# Mutational analysis of a helical minibinder against an archaeal thioredoxin family protein

## The starting design and its predicted pose

The target is a thioredoxin family protein from Archaea; proteins of this family typically carry a redox-active Cys-x-x-Cys motif, seen here as C14 to C17. The binder is a 93-residue helical minibinder. Every structure and every binding call below comes from computation, not from measurement.

Target sequence: MTKPKVTVFTMPQCPKCPAAKELVKQVGESLDIDIEEVDIKEDMVKGLQFGVASTPSVAVNEKLISRGEVPDREELIAQIKRAIG

Starting binder sequence: SDEPYPSPEAERFIIELARELILKILRKLGREGAELRREVENREHMSAREALRLLRLAVRMARDNGVELSRNDAEAARILVRILRRIVRREAQ

Here is the predicted structure of the unmutated complex.
Amino acid sequence: MTKPKVTVFTMPQCPKCPAAKELVKQVGESLDIDIEEVDIKEDMVKGLQFGVASTPSVAVNEKLISRGEVPDREELIAQIKRAIG
Amino acid sequence: SDEPYPSPEAERFIIELARELILKILRKLGREGAELRREVENREHMSAREALRLLRLAVRMARDNGVELSRNDAEAARILVRILRRIVRREAQ
């Protein structure tokens, strides 16, 4: 059984990025997920491969579910639950 | 590619990433890149065409001066060049 991976794409000078990271951390306290945080200035390849064009962006596995905003908590949880197989 | 033309916001984001990579490469060049680095740092606006030219120039300068880019930076440069070329072609009609 493979648990979902949630990736938060950030960059320096990103006012909403701390809130996105905190939300994902909080959701991970109640759902069994792997969390990865990617600074796209340090790893541009990963950001570009996921099609990131704004920050924060959040992906569940390989699918961006939120672009340029902090995702809705309930929508994030729903997307994670869909990924649990 | 069947991807939609990037929105103006996405295009600006791509240009900003290119600018950051250009500056990273020019910093690795040290003295050889210092004049161009200052020019890029002081530039308020950069078109996709300018970003493409400057990114290719920075990569060439690194090669010509024996400065090795990390694997990630080299791959990012290749991806950004491809995207910027697509933006430039679509703007030219």

The starting design lays two of its helices, helix 1 and helix 4, against the target. On helix 1, binder F13 makes the broadest contact, packing against target M11, I40, V52, A53, S54 and T55. One turn on, binder L17 packs against target I40 and M44, and binder L21 also meets M44. Binder E20 forms a salt bridge with target K41. On helix 4, binder E75 packs against target V45, A76 against M44, and both I79 and L80 against L48. The surface is thus mostly nonpolar, with charge at its edge.

Each mutant below is compared with the parent sequence, meaning the best design so far.

## N72→F, E75→M, I79→E

Mutations: N72→F, E75→M and I79→E; predicted binding is greatly weakened relative to the parent sequence, which stays in place. In the parent, all three binder residues sit on helix 4: N72 lies lightly against target D43 and V45, E75 packs on V45, and I79 packs on L48. The mutant has no reliable predicted pose, so its new contacts cannot be read. One likely factor is the negative charge that I79→E places against nonpolar L48.

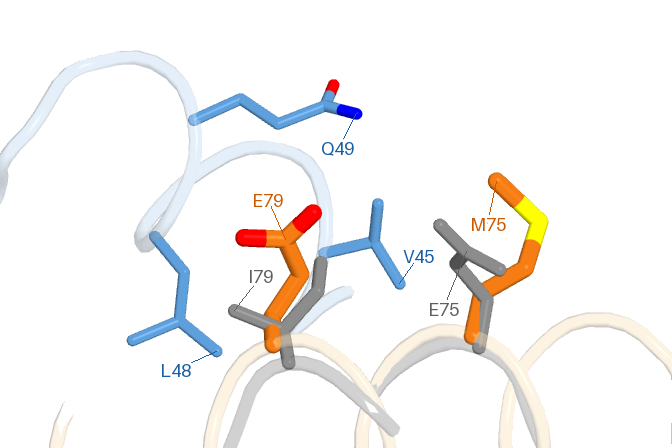
Close-up of I79→E and E75→M, with old side chains gray, new ones orange, and target residues V45, L48 and Q49 blue. These views use one predicted model apiece and draw its polar contacts as dashes; the text follows the consensus of the predictions, so the two can differ.

## A10→N, F13→Y, A76→P

Engineered together into the parent sequence, A10→N, F13→Y and A76→P are predicted to loosen binding to the target by a large margin, and none is kept. Binder A10 only grazes target A53, F13 fills the broad contact from M11 to T55, and A76 on helix 4 packs against M44. The model no longer settles on a trustworthy placement. Proline is poorly suited to the interior of a helix, so A76→P may contribute, although the three mutations are not separated.

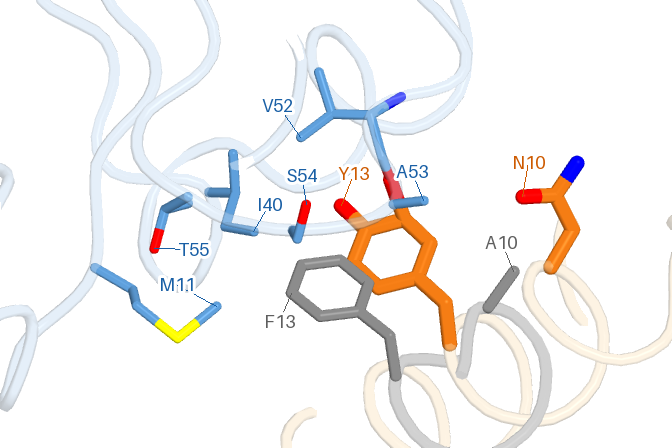
Close-up of F13→Y and A10→N, with target residues M11, I40, V52, A53, S54 and T55.

## A10→Y, A76→D, I83→L

The consequence of A10→Y, A76→D and I83→L for complex formation is a large predicted loss, and the parent sequence is unchanged. Binder A10 and I83 make only slight contacts in the parent, with target A53 and L48 respectively, while A76 packs on M44. The mutant's pose is too uncertain to show what replaces them. A76→D brings a negative charge to a nonpolar methionine, which plausibly costs binding.

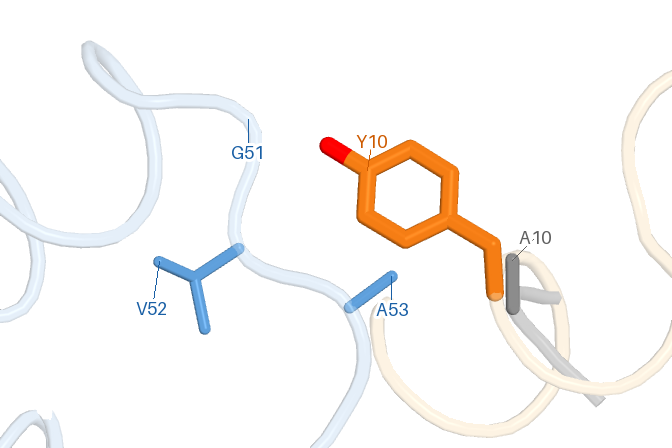
Close-up of A10→Y, the variant laid onto the earlier design's pose, with target residues G51, V52 and A53.

## F13→P, L17→Y, N72→I

Mutations: F13→P, L17→Y and N72→I; predicted binding is far weaker relative to the parent sequence, which carries forward. Two of the main helix 1 contacts change at once: binder F13, with its six target neighbors, and L17, which packs on target I40 and M44. N72, on helix 4, touches D43 and V45 only lightly. No dependable pose emerges. Proline is smaller than phenylalanine and lacks its aromatic ring, so it probably cannot fill the same space.

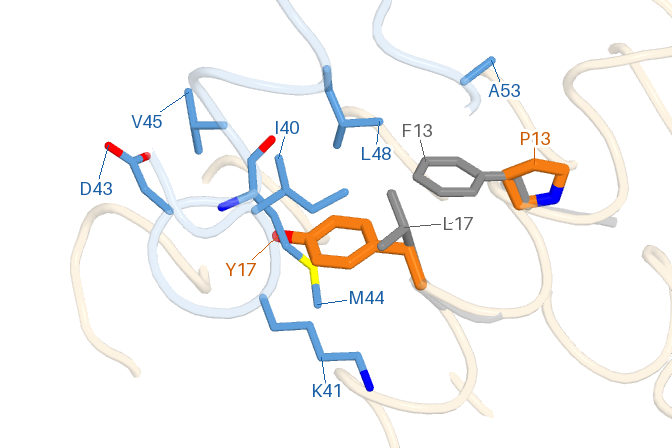
Close-up of F13→P and L17→Y, the variant laid onto the earlier design's pose, with target residues I40, K41, D43, M44, V45, L48 and A53.

## L80→Y, I83→W

Engineered into the parent sequence, L80→Y and I83→W are predicted to loosen binding to the target greatly, and neither is retained. Both binder residues lie on helix 4 near target L48: L80 packs against it, and I83 just reaches it. The predicted complex loses its defined arrangement. Two larger aromatic side chains beside the same leucine may simply need more room than the parent pose allows.

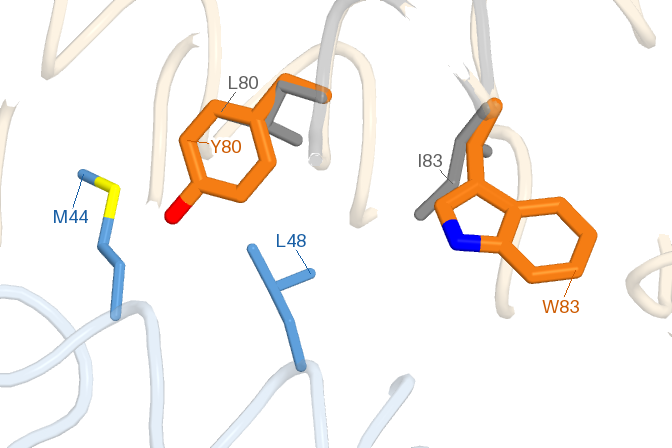
Close-up of I83→W and L80→Y, the variant laid onto the earlier design's pose, with target residues M44 and L48.

## F13→W, L17→Q, I79→L

The consequence of F13→W, L17→Q and I79→L is a large predicted loss of binding, so the parent sequence stands. In the parent, binder F13 packs across target M11, I40 and V52 to T55, L17 covers I40 and M44, and I79 covers L48. The mutant cannot be placed with confidence. L17→Q puts a polar amide against nonpolar I40 and M44, a plausible part of the penalty, but the larger ring at position 13 changes at the same time.

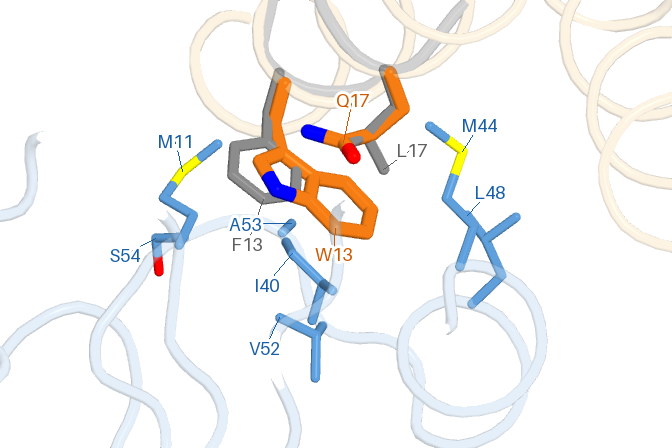
Close-up of F13→W and L17→Q, the variant laid onto the earlier design's pose, with target residues M11, I40, M44, L48, V52, A53 and S54.

## P4→V, P6→S, L29→A

Mutations: P4→V, P6→S and L29→A; predicted binding is improved relative to the parent sequence, and all three carry forward. None of the original binder residues holds a steady target contact. Afterwards V4, in the loop before helix 1, packs against target G51, while S6 and A29 still make no steady contact. The neighboring Y5, itself unchanged, now packs on target V52, and its side chain hydrogen-bonds to the V52 backbone. F13 gives up its contact with T55. The gain plausibly reflects this added loop contact, but which mutation brings it about is not resolved.

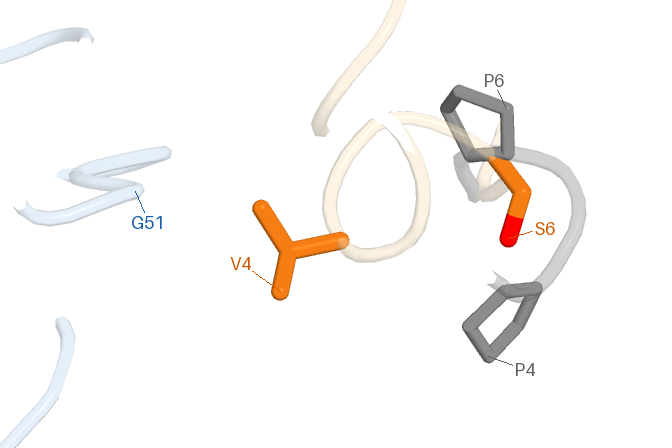
Close-up of P4→V and P6→S, the old binder laid onto the new pose, with target residue G51.

## F13→Y, L21→F, E75→H

Engineered into the new parent sequence, F13→Y, L21→F and E75→H are predicted to loosen binding to the target by a large margin, and the parent is kept. Here binder F13 packs on target M11, I40, V52, A53 and S54, L21 on M44, and E75 on V45. The mutant yields no trustworthy pose. Tyrosine adds a polar hydroxyl to a ring surrounded mainly by nonpolar groups, which may be unfavorable, though the changes at L21 and E75 could matter as much.

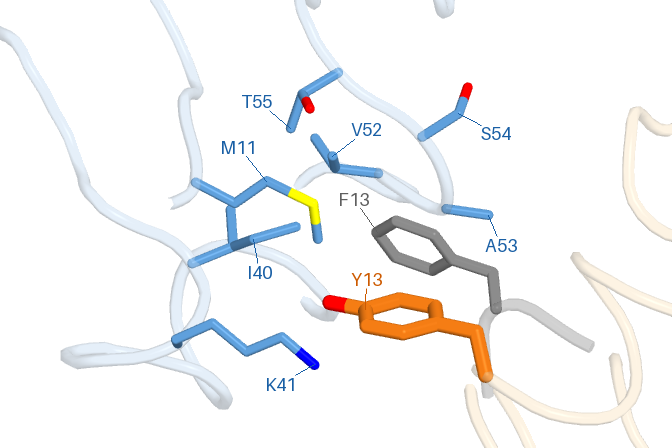
Close-up of F13→Y, with target residues M11, I40, K41, V52, A53, S54 and T55.

## E16→R, E20→M, L23→I

The consequence of E16→R, E20→M and L23→I is a predicted gain in binding, and the mutant becomes the parent sequence. Binder E16 makes no steady contact beforehand; R16 packs on target M11 and its side chain hydrogen-bonds to the backbone of P12. E20 gives up its salt bridge with target K41, and M20 packs on both M11 and K41 instead. Position 23 stays out of contact. Elsewhere, Y5 now reaches target L48, N72 hydrogen-bonds to the backbone of M44, and R27 comes close to K41, a like charge. The new contacts with M11 and P12 probably outweigh the lost salt bridge.

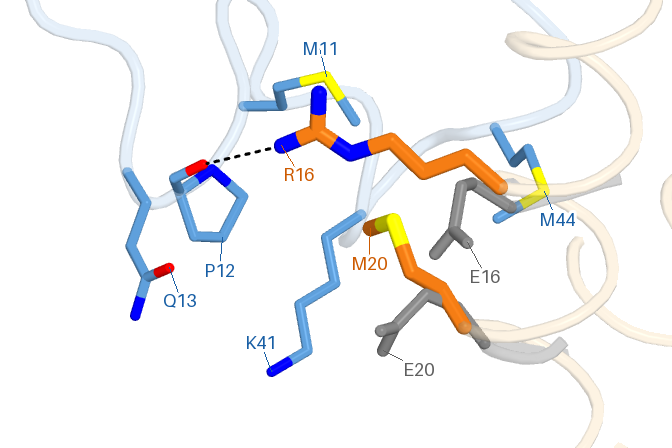
Close-up of E20→M and E16→R, with target residues M11, P12, Q13, K41 and M44.

## Y5→H, N72→Q, A76→L

Mutations: Y5→H, N72→Q and A76→L; predicted binding is greatly weakened relative to the parent sequence, which is retained. All three binder residues are engaged in the parent. Y5 packs on target L48, G51, V52 and A53 and bonds to the V52 backbone; N72 hydrogen-bonds to D43 and to the M44 backbone; A76 packs on M44. The mutant's placement is unreliable. Leucine is much bulkier than alanine, so A76→L may crowd M44, but the other two mutations also disturb working contacts.

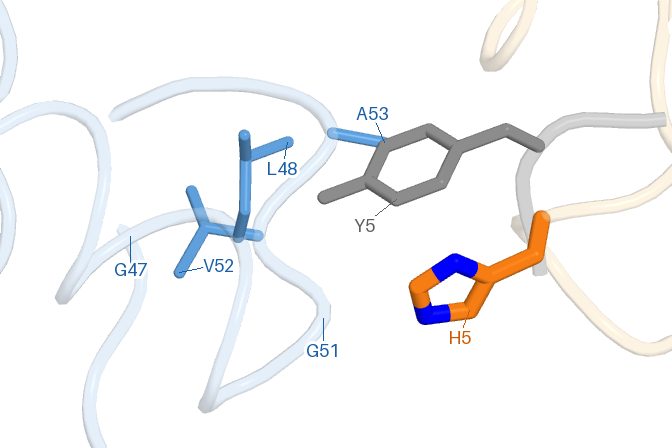
Close-up of Y5→H, with target residues G47, L48, G51, V52 and A53.

## V4→A, E75→R

Engineered into the parent sequence, V4→A and E75→R are predicted to preserve binding to the target, with no clear difference, and the parent is kept. Binder V4 packs on target G51, whereas the smaller A4 only brushes G51 and A53. At position 75, arginine packs on target V45 just as glutamate does. Reversing the charge here may matter little because the contact with V45 is a nonpolar one.

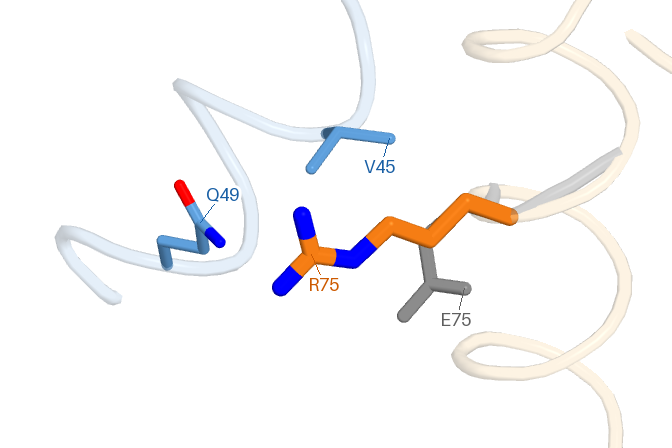
Close-up of E75→R, with target residues V45 and Q49.

## R16→E, K24→D, E75→V

The consequence of R16→E, K24→D and E75→V is a plain predicted loss of binding, and the parent sequence is unchanged. Binder R16 loses its packing on target M11 and its hydrogen bond to the P12 backbone; E16 makes no steady contact. K24 lightly touches target K41 and E42, and D24 touches neither. V75 still packs on V45. Y5 also lets go of L48 and V52. Swapping arginine for an oppositely charged, shorter side chain probably accounts for some of the loss, with K24→D a possible partner.

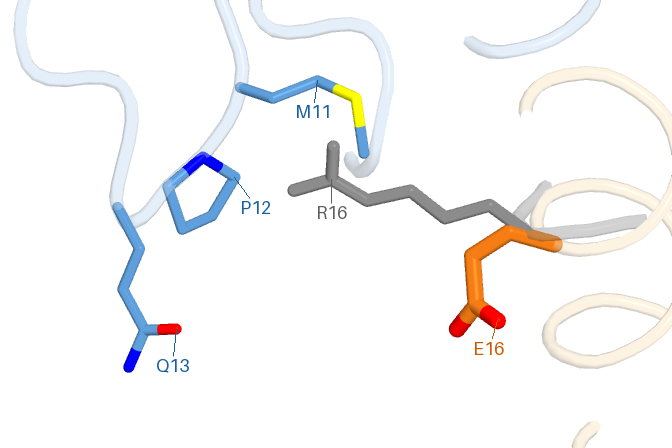
Close-up of R16→E, with target residues M11, P12 and Q13.

## V4→R, K24→Q, E75→L

Mutations: V4→R, K24→Q and E75→L; predicted binding is essentially unchanged relative to the parent sequence, which stays. Binder R4 packs on target G51 as V4 does, L75 keeps the contact with V45, and Q24 still grazes K41. Yet Y5 loses target L48, and N72 loses its hydrogen bonds to D43 and the M44 backbone. The contacts do not explain why these losses carry no visible cost.

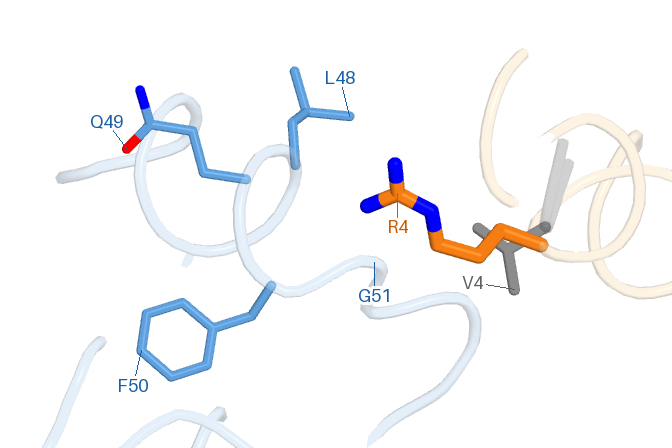
Close-up of V4→R, with target residues L48, Q49, F50 and G51.

## Y5→R, F13→K, A76→I

Engineered into the parent sequence, Y5→R, F13→K and A76→I are predicted to loosen binding to the target greatly, and none is adopted. Binder Y5 and F13 together cover target M11, L48 and G51 to S54, and A76 packs on M44. No firm pose remains. F13→K trades an aromatic ring for a positive charge among largely nonpolar neighbors, a likely contributor.

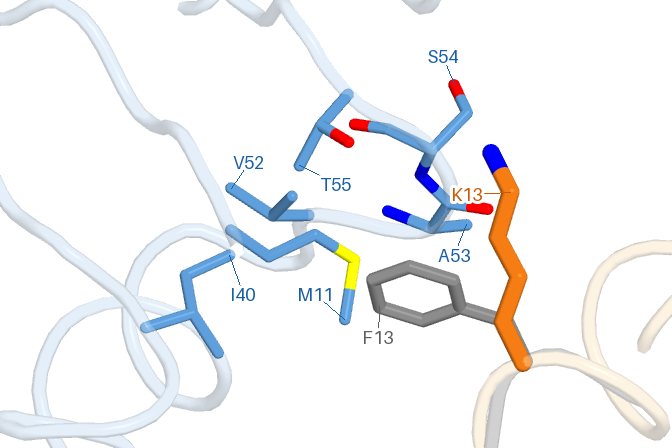
Close-up of F13→K, the variant laid onto the earlier design's pose, with target residues M11, I40, V52, A53, S54 and T55.

## F13→L, I79→A

The consequence of F13→L and I79→A is a large predicted loss, and the parent sequence holds. This time the contacts can be read. Binder L13 packs on target M11, I40 and A53 but no longer on V52 or S54, and A79 scarcely reaches L48. L17 also loses I40 and L48, and M20 loses M11. Both replacements are smaller than the originals, which fits the thinner packing.

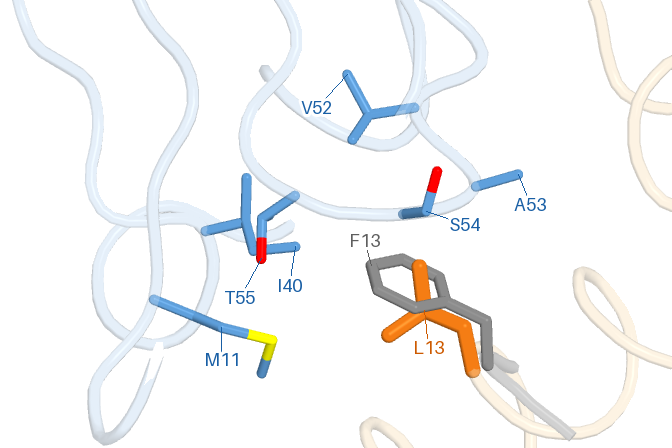
Close-up of F13→L, with target residues M11, I40, V52, A53, S54 and T55.

## L17→I, K24→Q, I83→M

Mutations: L17→I, K24→Q and I83→M; predicted binding is weakened relative to the parent sequence, which carries forward. Binder L17 packs on target I40, M44 and L48, but I17 keeps only M44. M83 gains packing on L48, and M20 gains M44, while N72 loses its bond to the M44 backbone. Leucine and isoleucine are equally nonpolar, so the difference at position 17 may lie in side-chain shape.

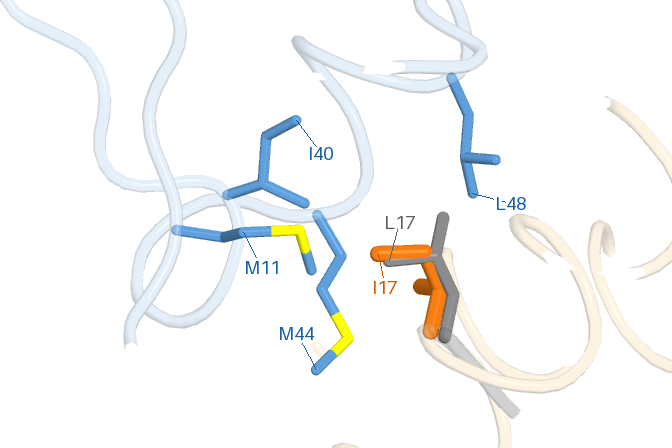
Close-up of L17→I, with target residues M11, I40, M44 and L48.

## L26→Y, R27→E

Engineered into the parent sequence, L26→Y and R27→E are predicted to tighten binding to the target, and both are adopted. Binder L26 has no steady target contact, and neither does Y26. R27 sits near target K41, like charge facing like; E27 makes no steady contact, but the repulsion is gone. N72 gains a hydrogen bond to the V45 backbone, while L17 gives up I40. Relief of the charge clash is a reasonable explanation, though L26→Y is not tested apart from it.

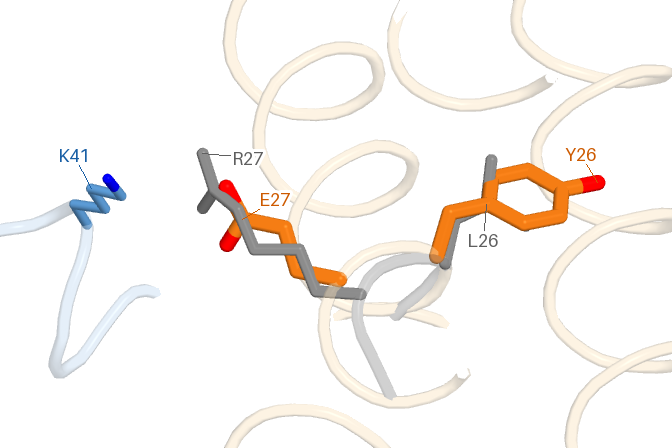
Close-up of R27→E and L26→Y, with target residue K41.

## The final design

The last mutant is the best of the series, with a large predicted improvement over the starting design and a confidently predicted interface. It carries P4→V, P6→S, E16→R, E20→M, L23→I, L26→Y, R27→E and L29→A.

Final binder sequence: SDEVYSSPEAERFIIRLARMLIIKIYEKAGREGAELRREVENREHMSAREALRLLRLAVRMARDNGVELSRNDAEAARILVRILRRIVRREAQ

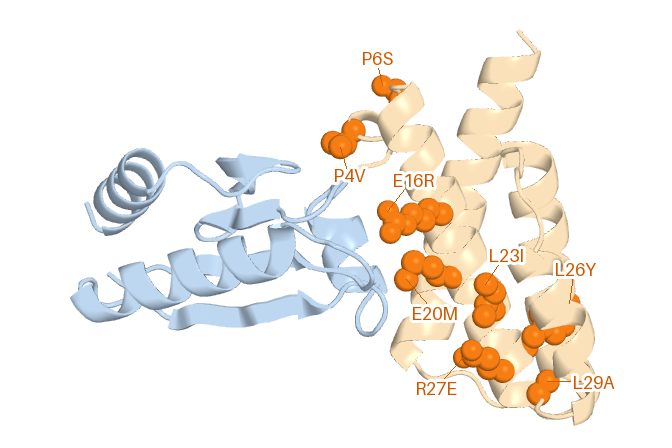
The whole final complex, with the target pale blue, the binder pale orange, and the side chains that differ from the start shown as orange spheres.

## What this target wants from a binder

The predictions favor a nonpolar core on helix 1. Phenylalanine at binder position 13, against target M11 and V52 to S54, is the clearest case: tyrosine, tryptophan, proline, lysine and leucine all appear in much weaker mutants, though always with other mutations. Leucine at position 17, facing M44 and L48, is likewise never bettered by tyrosine, glutamine or isoleucine.

On helix 4, they favor a small alanine at position 76 against target M44, and isoleucine and leucine at 79 and 80 against V45 and L48. Asparagine at 72 suits the polar edge formed by D43 and the backbone of M44 and V45. No replacement at these positions helps, but none is tested alone. Position 75 appears tolerant, since arginine and leucine both keep the contact with V45 in mutants that hold their predicted binding.

Around this core, the predictions favor a loop tyrosine at position 5 over target G51 to A53, arginine at 16 near M11 and P12, and methionine at 20 across M11 and K41. Position 4 accepts valine, alanine or arginine. Near target K41, avoiding a positive charge at position 27 seems wise, yet K24 hydrogen-bonds to the K41 backbone in the final model, so positive charge is not excluded throughout.

What to avoid, on this evidence, is charge or polarity facing M44 and L48, proline within the contacting helices, and extra bulk where the helices already sit close. These remain inferences from combined mutations, and whether any of the designs binds is unknown.